The binder covers a patch on an IPExxxVDY family protein from Bacteroidota, made up of one face of a helix, the loops on either side of it and a piece of a nearby strand. Aromatic side chains lie in the middle of this surface, with charged and polar ones around them. All the effects described here are computed from the binding interfaces of predicted structures, and neither the structures nor the outcomes are measured.

Target sequence: MKKKVHKLVSEPNEQFSLIGIVTHENDYRLSWAFNQNLRFEFTKAESLCIEQPKLEENPVFSVFRFDDEECFIQYQLISNKSENGFLIPELKNIDFILKISGEVTDPSFKELVLKIKKMEYVSTAFKIDDLSTKALKNLIF

Starting design, a minibinder of 90 residues: SEILKRARYGSPEVIYRVAKKWADMIEEEVRRMDAGPGEATREELEEAYQLIRESFDILFWIKKMSEDVKAAIEQLLDLSDRVRELLAQQ

Predicted structure:
């Protein structure tokens, strides 16, 4: 059985790449910068609420979404920080995570990282690798 | 909040009109704060910033953004910058 056929039939929704973004700006300014500088079409999506038994309130993280229907790629810009916690605590130096769902070639992914690094309001950006299974669970929604 | 919940169920034109009225009202208030002999308090500036954020949340739920919606977003971005400048002067 070929890997490609198995992934397409069984669970294609688990295939994604991640870019970490460091910025001094908030979510709506950053999402708008993507729209203006990279011609994205981010709009607001349901925020992500994570159950945290040790906190009095469950932390909530904003989500913006852009579906590139021509390329069959979905982009989600997810805050990593809230008033009372981190979405991915092992990445506490990262303000936003860009989750890219779909098949993206290595050159296209690297080009996107470089474009984001050059955006207004972005201090740096880089590929996120080697997250724990627990951390990856928080990004499946 | 409650406004965000209502915006998700409202028509795009209704959402735009509400947010545009808020943007214009905030702009007028910021102009008064900027021009008046008394400086705006930190509390007033923080309230203006919160209203700007709520207006963004309403507008960004619109899936197809007309040129009018984009213009309202740009207006709010300019207001956000000015409010941050005034807060930094505190």
């Amino acid at each position: 059985m070929k890997k490609k056929v198995h992934k397409l039939v069984s669970e294609p929704n688990e295939q994604f790449s991640l870019i970490g973004i460091v910025t001094h700006e908030n979510d709506y300014r950053l999402s708008w910068a993507f729209n203006q500088n990279l011609r994205f079409e981010f709009t607001k999506a349901e925020s992500l609420c994570i159950e945290q038994p040790k906190l009095e309130e469950n932390p909530v993280f904003s989500v913006f979404r852009f579906d590139d229907e021509e390329c069959f790629i979905q982009y989600q810009l997810i805050s990593n920080k809230s008033e009372n916690g981190f979405l991915i605590p092992e990445l506490k130096n990262i303000d936003f995570i860009l989750k890219i769902s779909g098949e993206v070639t290595d050159p296209s992914f690297k080009e996107l990282v470089l474009k984001i690094k050059k955006m207004e309001y972005v201090s740096t950006a880089f590929k996120i690798d080697d997250l724990s299974t627990k951390a990856l669970k928080n990004l499946i929604f | 909040s409650e406004i965000l919940k209502r915006a998700r169920y409202g028509s795009p034109e209704v959402i735009y009109r509400v947010a545009k009225k808020w943007a214009d009202m905030i702009e007028e208030e910021v102009r008064r704060m900027d021009a008046g002999p008394g400086e705006a308090t930190r509390e007033e500036l923080e309230e203006a910033y919160q209203l700007i954020r709520e207006s963004f949340d309403i507008l960004f739920w619109i899936k197809k953004m007309s040129e009018d919606v984009k213009a309202a977003i740009e207006q709010l971005l300019d207001l956000s910058d000015r409010v941050r400048e005034l807060l930094a002067q505190q």

The starting design meets the target with helices 3 and 4. Binder R53, F56 and L77 lie against target Y28, while binder F60, K70, I73, E74 and L77 gather around target W32. Salt bridges join binder R53, D81 and R84 to target D27, R29 and E25, respectively. Every mutation is in the binder, and each candidate is built on and compared with the current lead, which at first is the starting design.

With I73H, predicted affinity falls sharply. Binder I73, on helix 4, rests against the indole ring of target W32, and the histidine candidate cannot be placed reliably on the target. A polar imidazole is probably a poor substitute for a branched hydrocarbon against this ring.

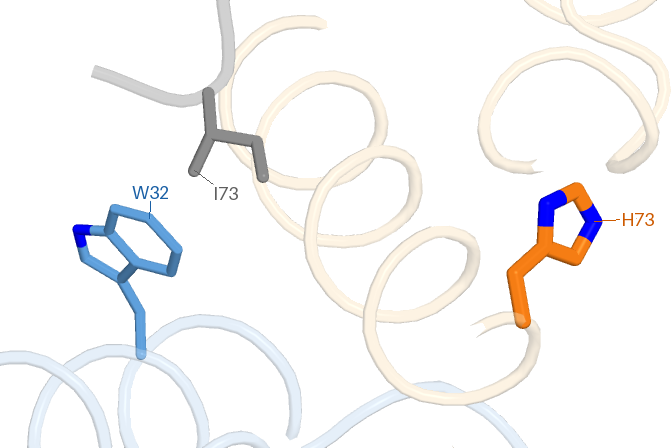
I73H is laid onto the earlier design's pose beside target W32, with the old side chain in gray, the new one in orange and the target in blue. Here and below, any dashes link polar atoms that lie close in one sampled model; some don't hold up in repeat predictions, and the text doesn't count them.

The W61L candidate underperforms in silico. Binder W61, on helix 3, spreads across target K44, A45 and E46, a stretch that the smaller leucine may cover less well. The predicted binding mode is too uncertain to show what the leucine does.

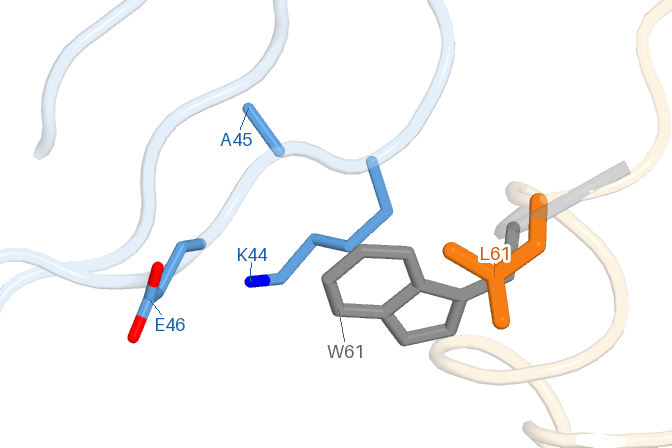
W61L is shown with target K44, A45 and E46.

K70F makes the modelled interface deteriorate severely. Binder K70, on helix 4, lies against target W32, and with phenylalanine there is no trustworthy model of the complex. Lysine can offer its carbon chain to a ring while keeping its charged tip in water, an arrangement that a rigid phenyl group may be unable to match.

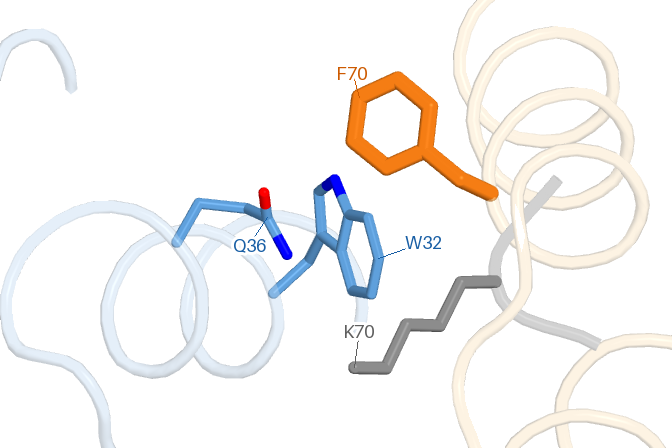
K70F appears beside target W32 and Q36.

The Y49R candidate is predicted to bind much more weakly. On helix 3, binder Y49 forms hydrogen bonds with target N26 and Y28, whereas the arginine candidate has no well-defined placement. Arginine can also donate hydrogen bonds, but its different shape and positive charge may not suit this spot.

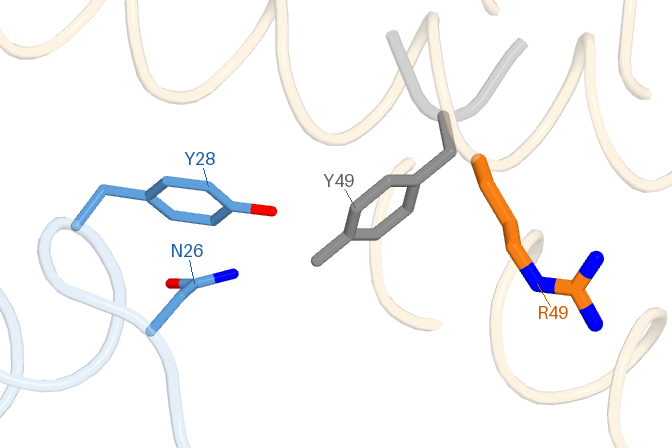
Y49R is overlaid on the earlier design's pose, next to target N26 and Y28.

Predicted affinity increases with D57E, and this candidate becomes the current lead. The helix 3 residue only grazes target K44, both before and after the mutation, so its contacts do not explain the gain. The longer glutamate may simply place its negative charge more favorably near the lysine.

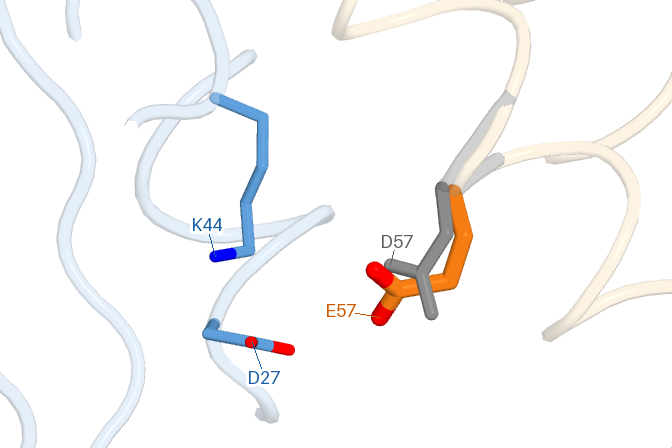
D57E is drawn with target D27 and K44.

I62L brings a large decrease in predicted affinity. Binder position 62 is in the loop after helix 3, where isoleucine and leucine alike make only marginal contact with target T43. The interface offers no clear reason for the loss, which could instead arise within the binder.

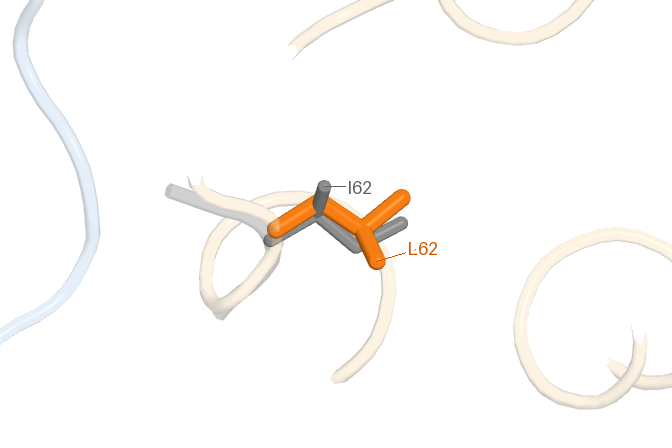
I62L is shown with no target residue close enough to be drawn.

When W61L is made on the lead carrying D57E, predicted affinity falls steeply. Tryptophan's broad contact with target K44, A45 and E46 shrinks to a light touch on K44. Binder F60 also loses the contact it has with target Y28 in this lead, and a hydrogen bond gained between binder S80 and that tyrosine apparently does not compensate.

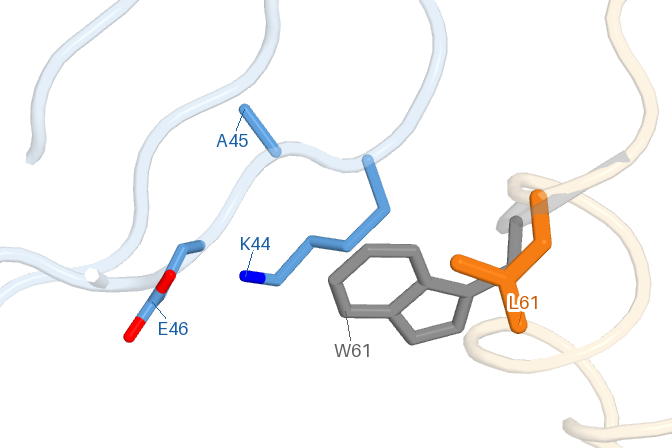
W61L is seen against target K44, A45 and E46.

W61A also underperforms in silico by a wide margin. Alanine keeps no consistent contact with the target, and neighboring binder F60 loses both its packing against target Y28 and its backbone hydrogen bond to target K44. This suggests that, in this lead, the tryptophan helps hold the adjoining part of helix 3 in place.

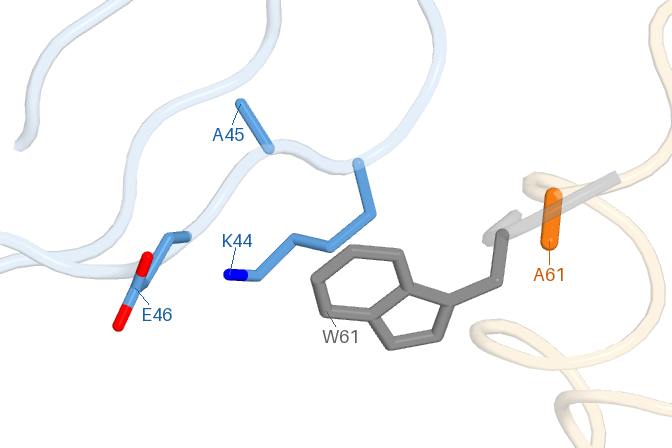
W61A is pictured with target K44, A45 and E46.

The modelled interface deteriorates markedly with I62S. Serine brushes target T43 just as isoleucine does, so the contacts again leave the result unexplained. Since both a hydrophobic and a small polar replacement fare badly, the binder's loop may depend on isoleucine's particular branched shape.

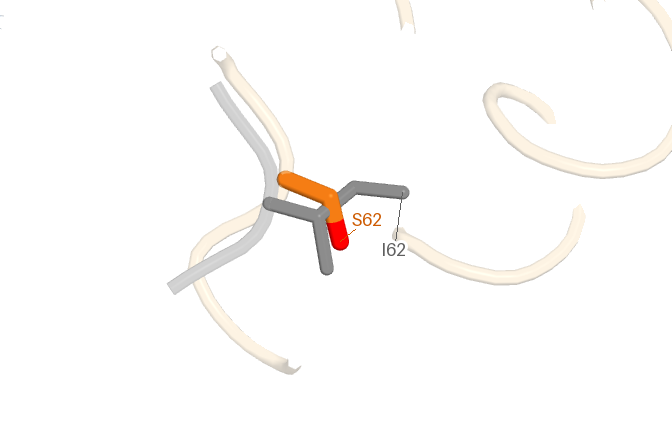
I62S appears without target residues, as none is near enough to be drawn.

For W61R, predicted affinity decreases. Arginine gives up the packing on target K44, A45 and E46 and finds no lasting partner, not even the oppositely charged E46. Other effects are mixed: binder M65 reaches target W32 and binder R84 is no longer near the like charge of target R29, but binder D81 comes close to the acidic target E25.

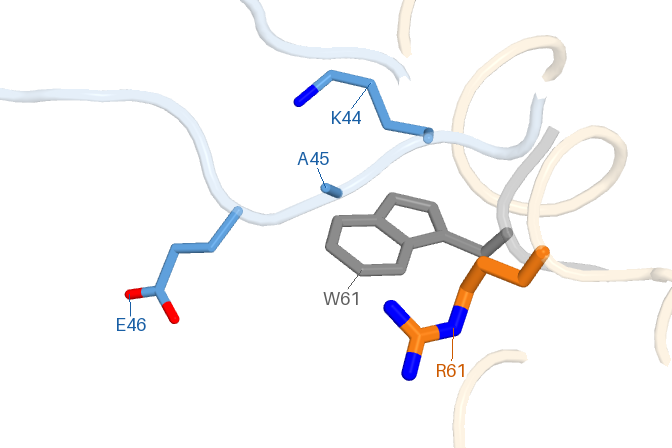
W61R is displayed alongside target K44, A45 and E46.

The F60W candidate is predicted to bind far more weakly. Binder F60, on helix 3, nestles among target Y28, W32 and F64, while its backbone forms a hydrogen bond with that of target K44. Tryptophan yields no dependable binding mode, plausibly because its larger ring system overfills this aromatic pocket.

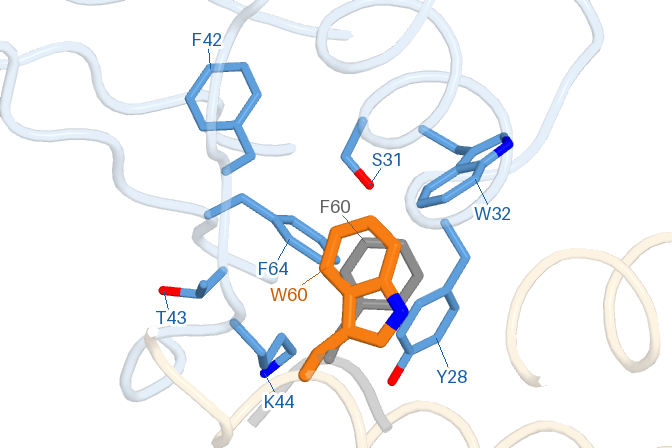
F60W is shown among target residues including Y28, W32, K44 and F64.

I73W causes a steep fall in predicted affinity. The compact isoleucine against target W32 gives way to a much bulkier group, and the binder's position becomes uncertain. Taken with I73H, this suggests that the site suits an aliphatic side chain better than a flat ring.

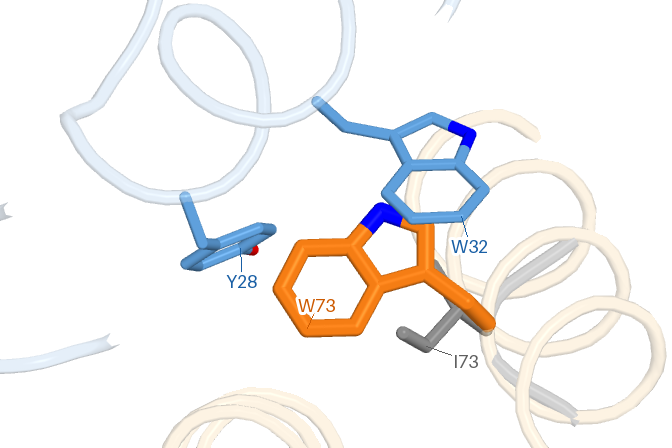
I73W is superimposed on the earlier design's pose, with target Y28 and W32.

With E74F, the modelled interface deteriorates greatly. Binder E74, on helix 4, both leans on target W32 and forms a hydrogen bond with it. Phenylalanine keeps the packing but cannot supply that bond, and binder F60 loses contact with target Y28. Either loss could contribute to the result.

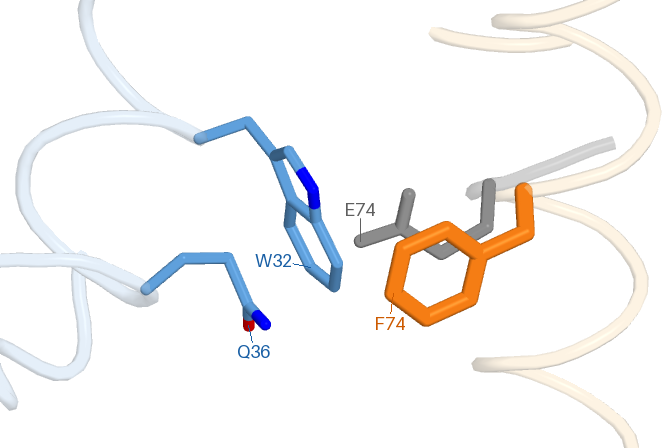
E74F is drawn next to target W32 and Q36.

Predicted affinity rises strongly with F56L, so the current lead becomes D57E+F56L. Leucine, on helix 3, lies against target Y28 as phenylalanine does, but the surrounding contacts shift. Binder M65 now meets target W32, binder D78 forms a salt bridge with target R29, and binder R84 is no longer close to that arginine's like charge.

In exchange, binder W61 loses target E46, binder L77 loses its backbone hydrogen bond to target R29, and binder D81 approaches the like charge of target E25. One reading is that the smaller side chain lets both helices settle into a better overall fit.

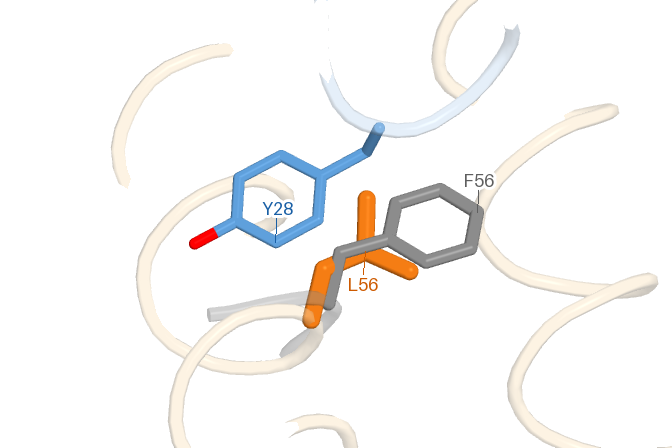
F56L is seen beside target Y28.

At the same position, L56W underperforms heavily in silico. Leucine fits against target Y28, whereas tryptophan leaves the complex without a reliable arrangement. The order of leucine, then phenylalanine, then tryptophan is consistent with limited room beside the tyrosine.

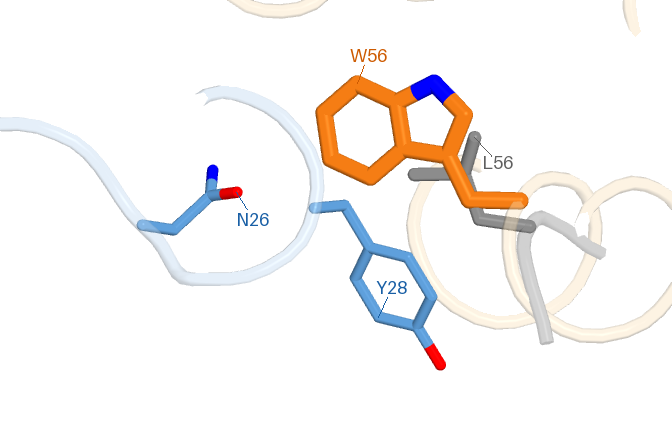
L56W is pictured with target N26 and Y28.

D78N leaves predicted affinity essentially unchanged, and the current lead keeps its aspartate. The salt bridge from this helix 4 residue to target R29 becomes a hydrogen bond. A neutral polar partner seems sufficient here, perhaps because binder D81 still pairs with the arginine's charge.

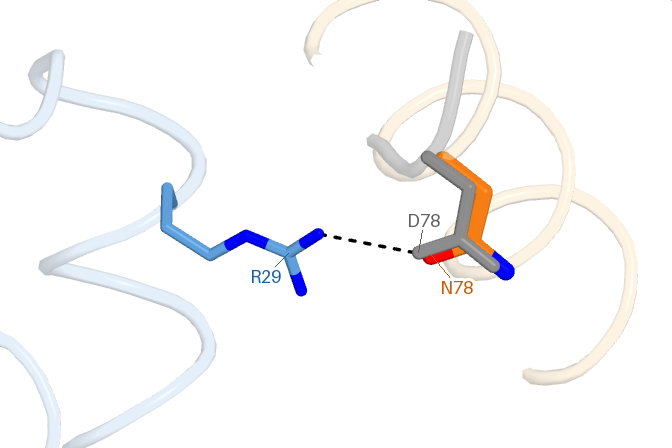
D78N appears with target R29.

The D81Q candidate is predicted to bind more weakly. Binder D81, a turn further along helix 4, forms a salt bridge with target R29 while sitting near the negative target E25. Glutamine removes that repulsion but hardly reaches R29, and binder R84 loses its hydrogen bond to the backbone of target H24. These losses appear to outweigh the contacts regained by binder W61 with target E46 and by binder L77 with target R29.

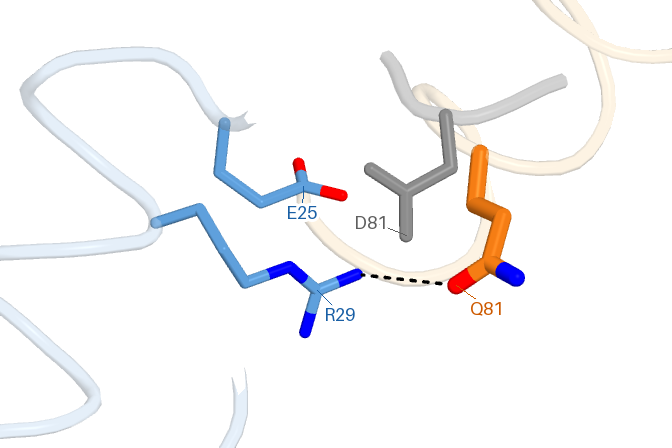
D81Q is shown with target E25 and R29.

Predicted affinity decreases with I73L. Leucine still rests on target W32, and packing is even added, by binder E57 on target Y28 and K44 and by binder F60 on target S31. The contacts therefore do not account for the decline, although a preference for isoleucine's exact shape would fit the histidine, tryptophan and leucine results alike.

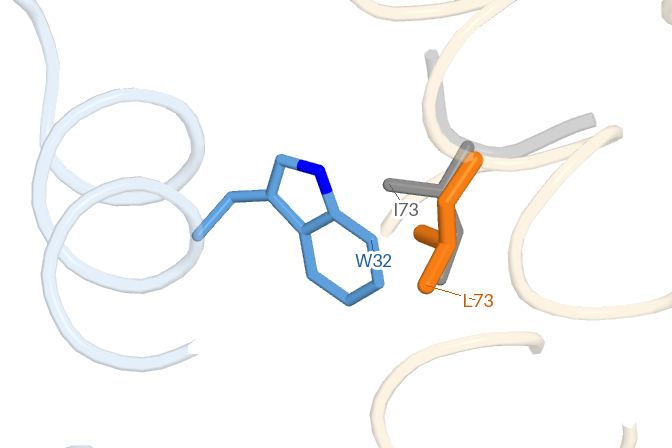
I73L is displayed against target W32.

Made on D57E+F56L, W61L outperforms the current lead in silico and is carried forward. By this stage the tryptophan packs only against target A45, and the leucine just skims target K44. These contacts do not explain the gain, but the tryptophan's reduced footprint suggests there is less to lose by replacing it. The same mutation lowers predicted affinity in both backgrounds that have F56, so its effect appears to depend on binder position 56.

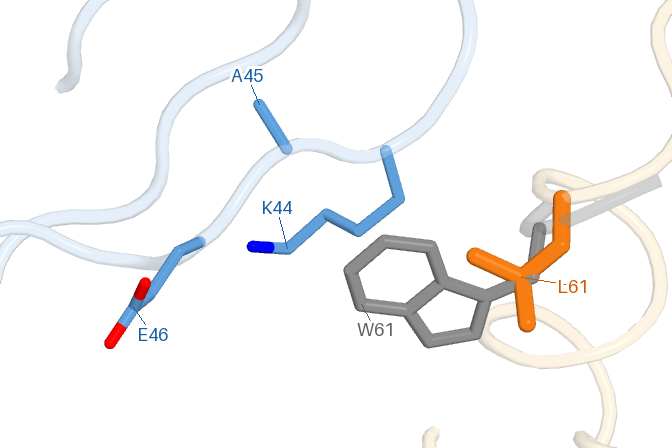
W61L is drawn near target K44, A45 and E46.

The best design overall is D57E+F56L+W61L, which has a confidently modelled interface and is predicted to bind far more tightly than the starting design.

Final sequence: SEILKRARYGSPEVIYRVAKKWADMIEEEVRRMDAGPGEATREELEEAYQLIRESLEILFLIKKMSEDVKAAIEQLLDLSDRVRELLAQQ

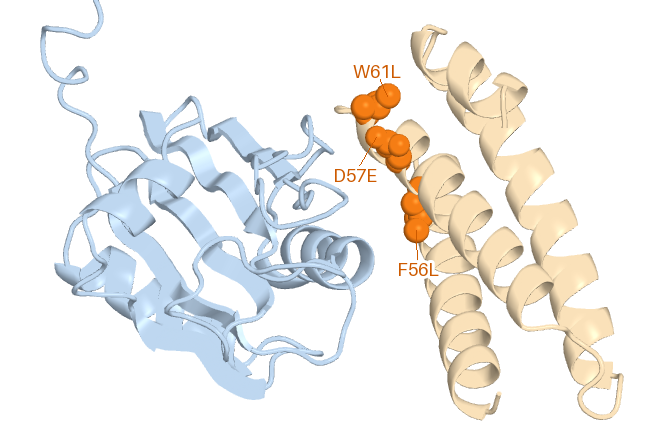
The whole final complex is shown with the target in pale blue, the binder in pale orange and the side chains that differ from the start as orange spheres.

The predictions favor a binder that covers target Y28 and W32 with closely fitted side chains. On the binder, that means leucine at 56 against target Y28, phenylalanine at 60 among target Y28, W32 and F64, and isoleucine at 73 against target W32. Binder M65 and L77 add to this packing, though neither is varied. Beside target W32, the flexible, charged binder residues K70 and E74 are each strongly preferred to phenylalanine.

Around this center, the models favor complementary charges. Target R29 is better served by aspartate than glutamine at binder position 81, while position 78 accepts aspartate or asparagine. Binder R53 and R84, also unvaried, pair with target D27 and E25. Glutamate at binder position 57 and isoleucine at 62 are preferred despite little direct contact, and position 61 does best with tryptophan alongside F56 but with leucine alongside L56. The predictions argue against arginine at binder position 49, against replacing I62 or I73 even with leucine, and against crowding the target's aromatic residues with tryptophan at binder positions 56, 60 or 73.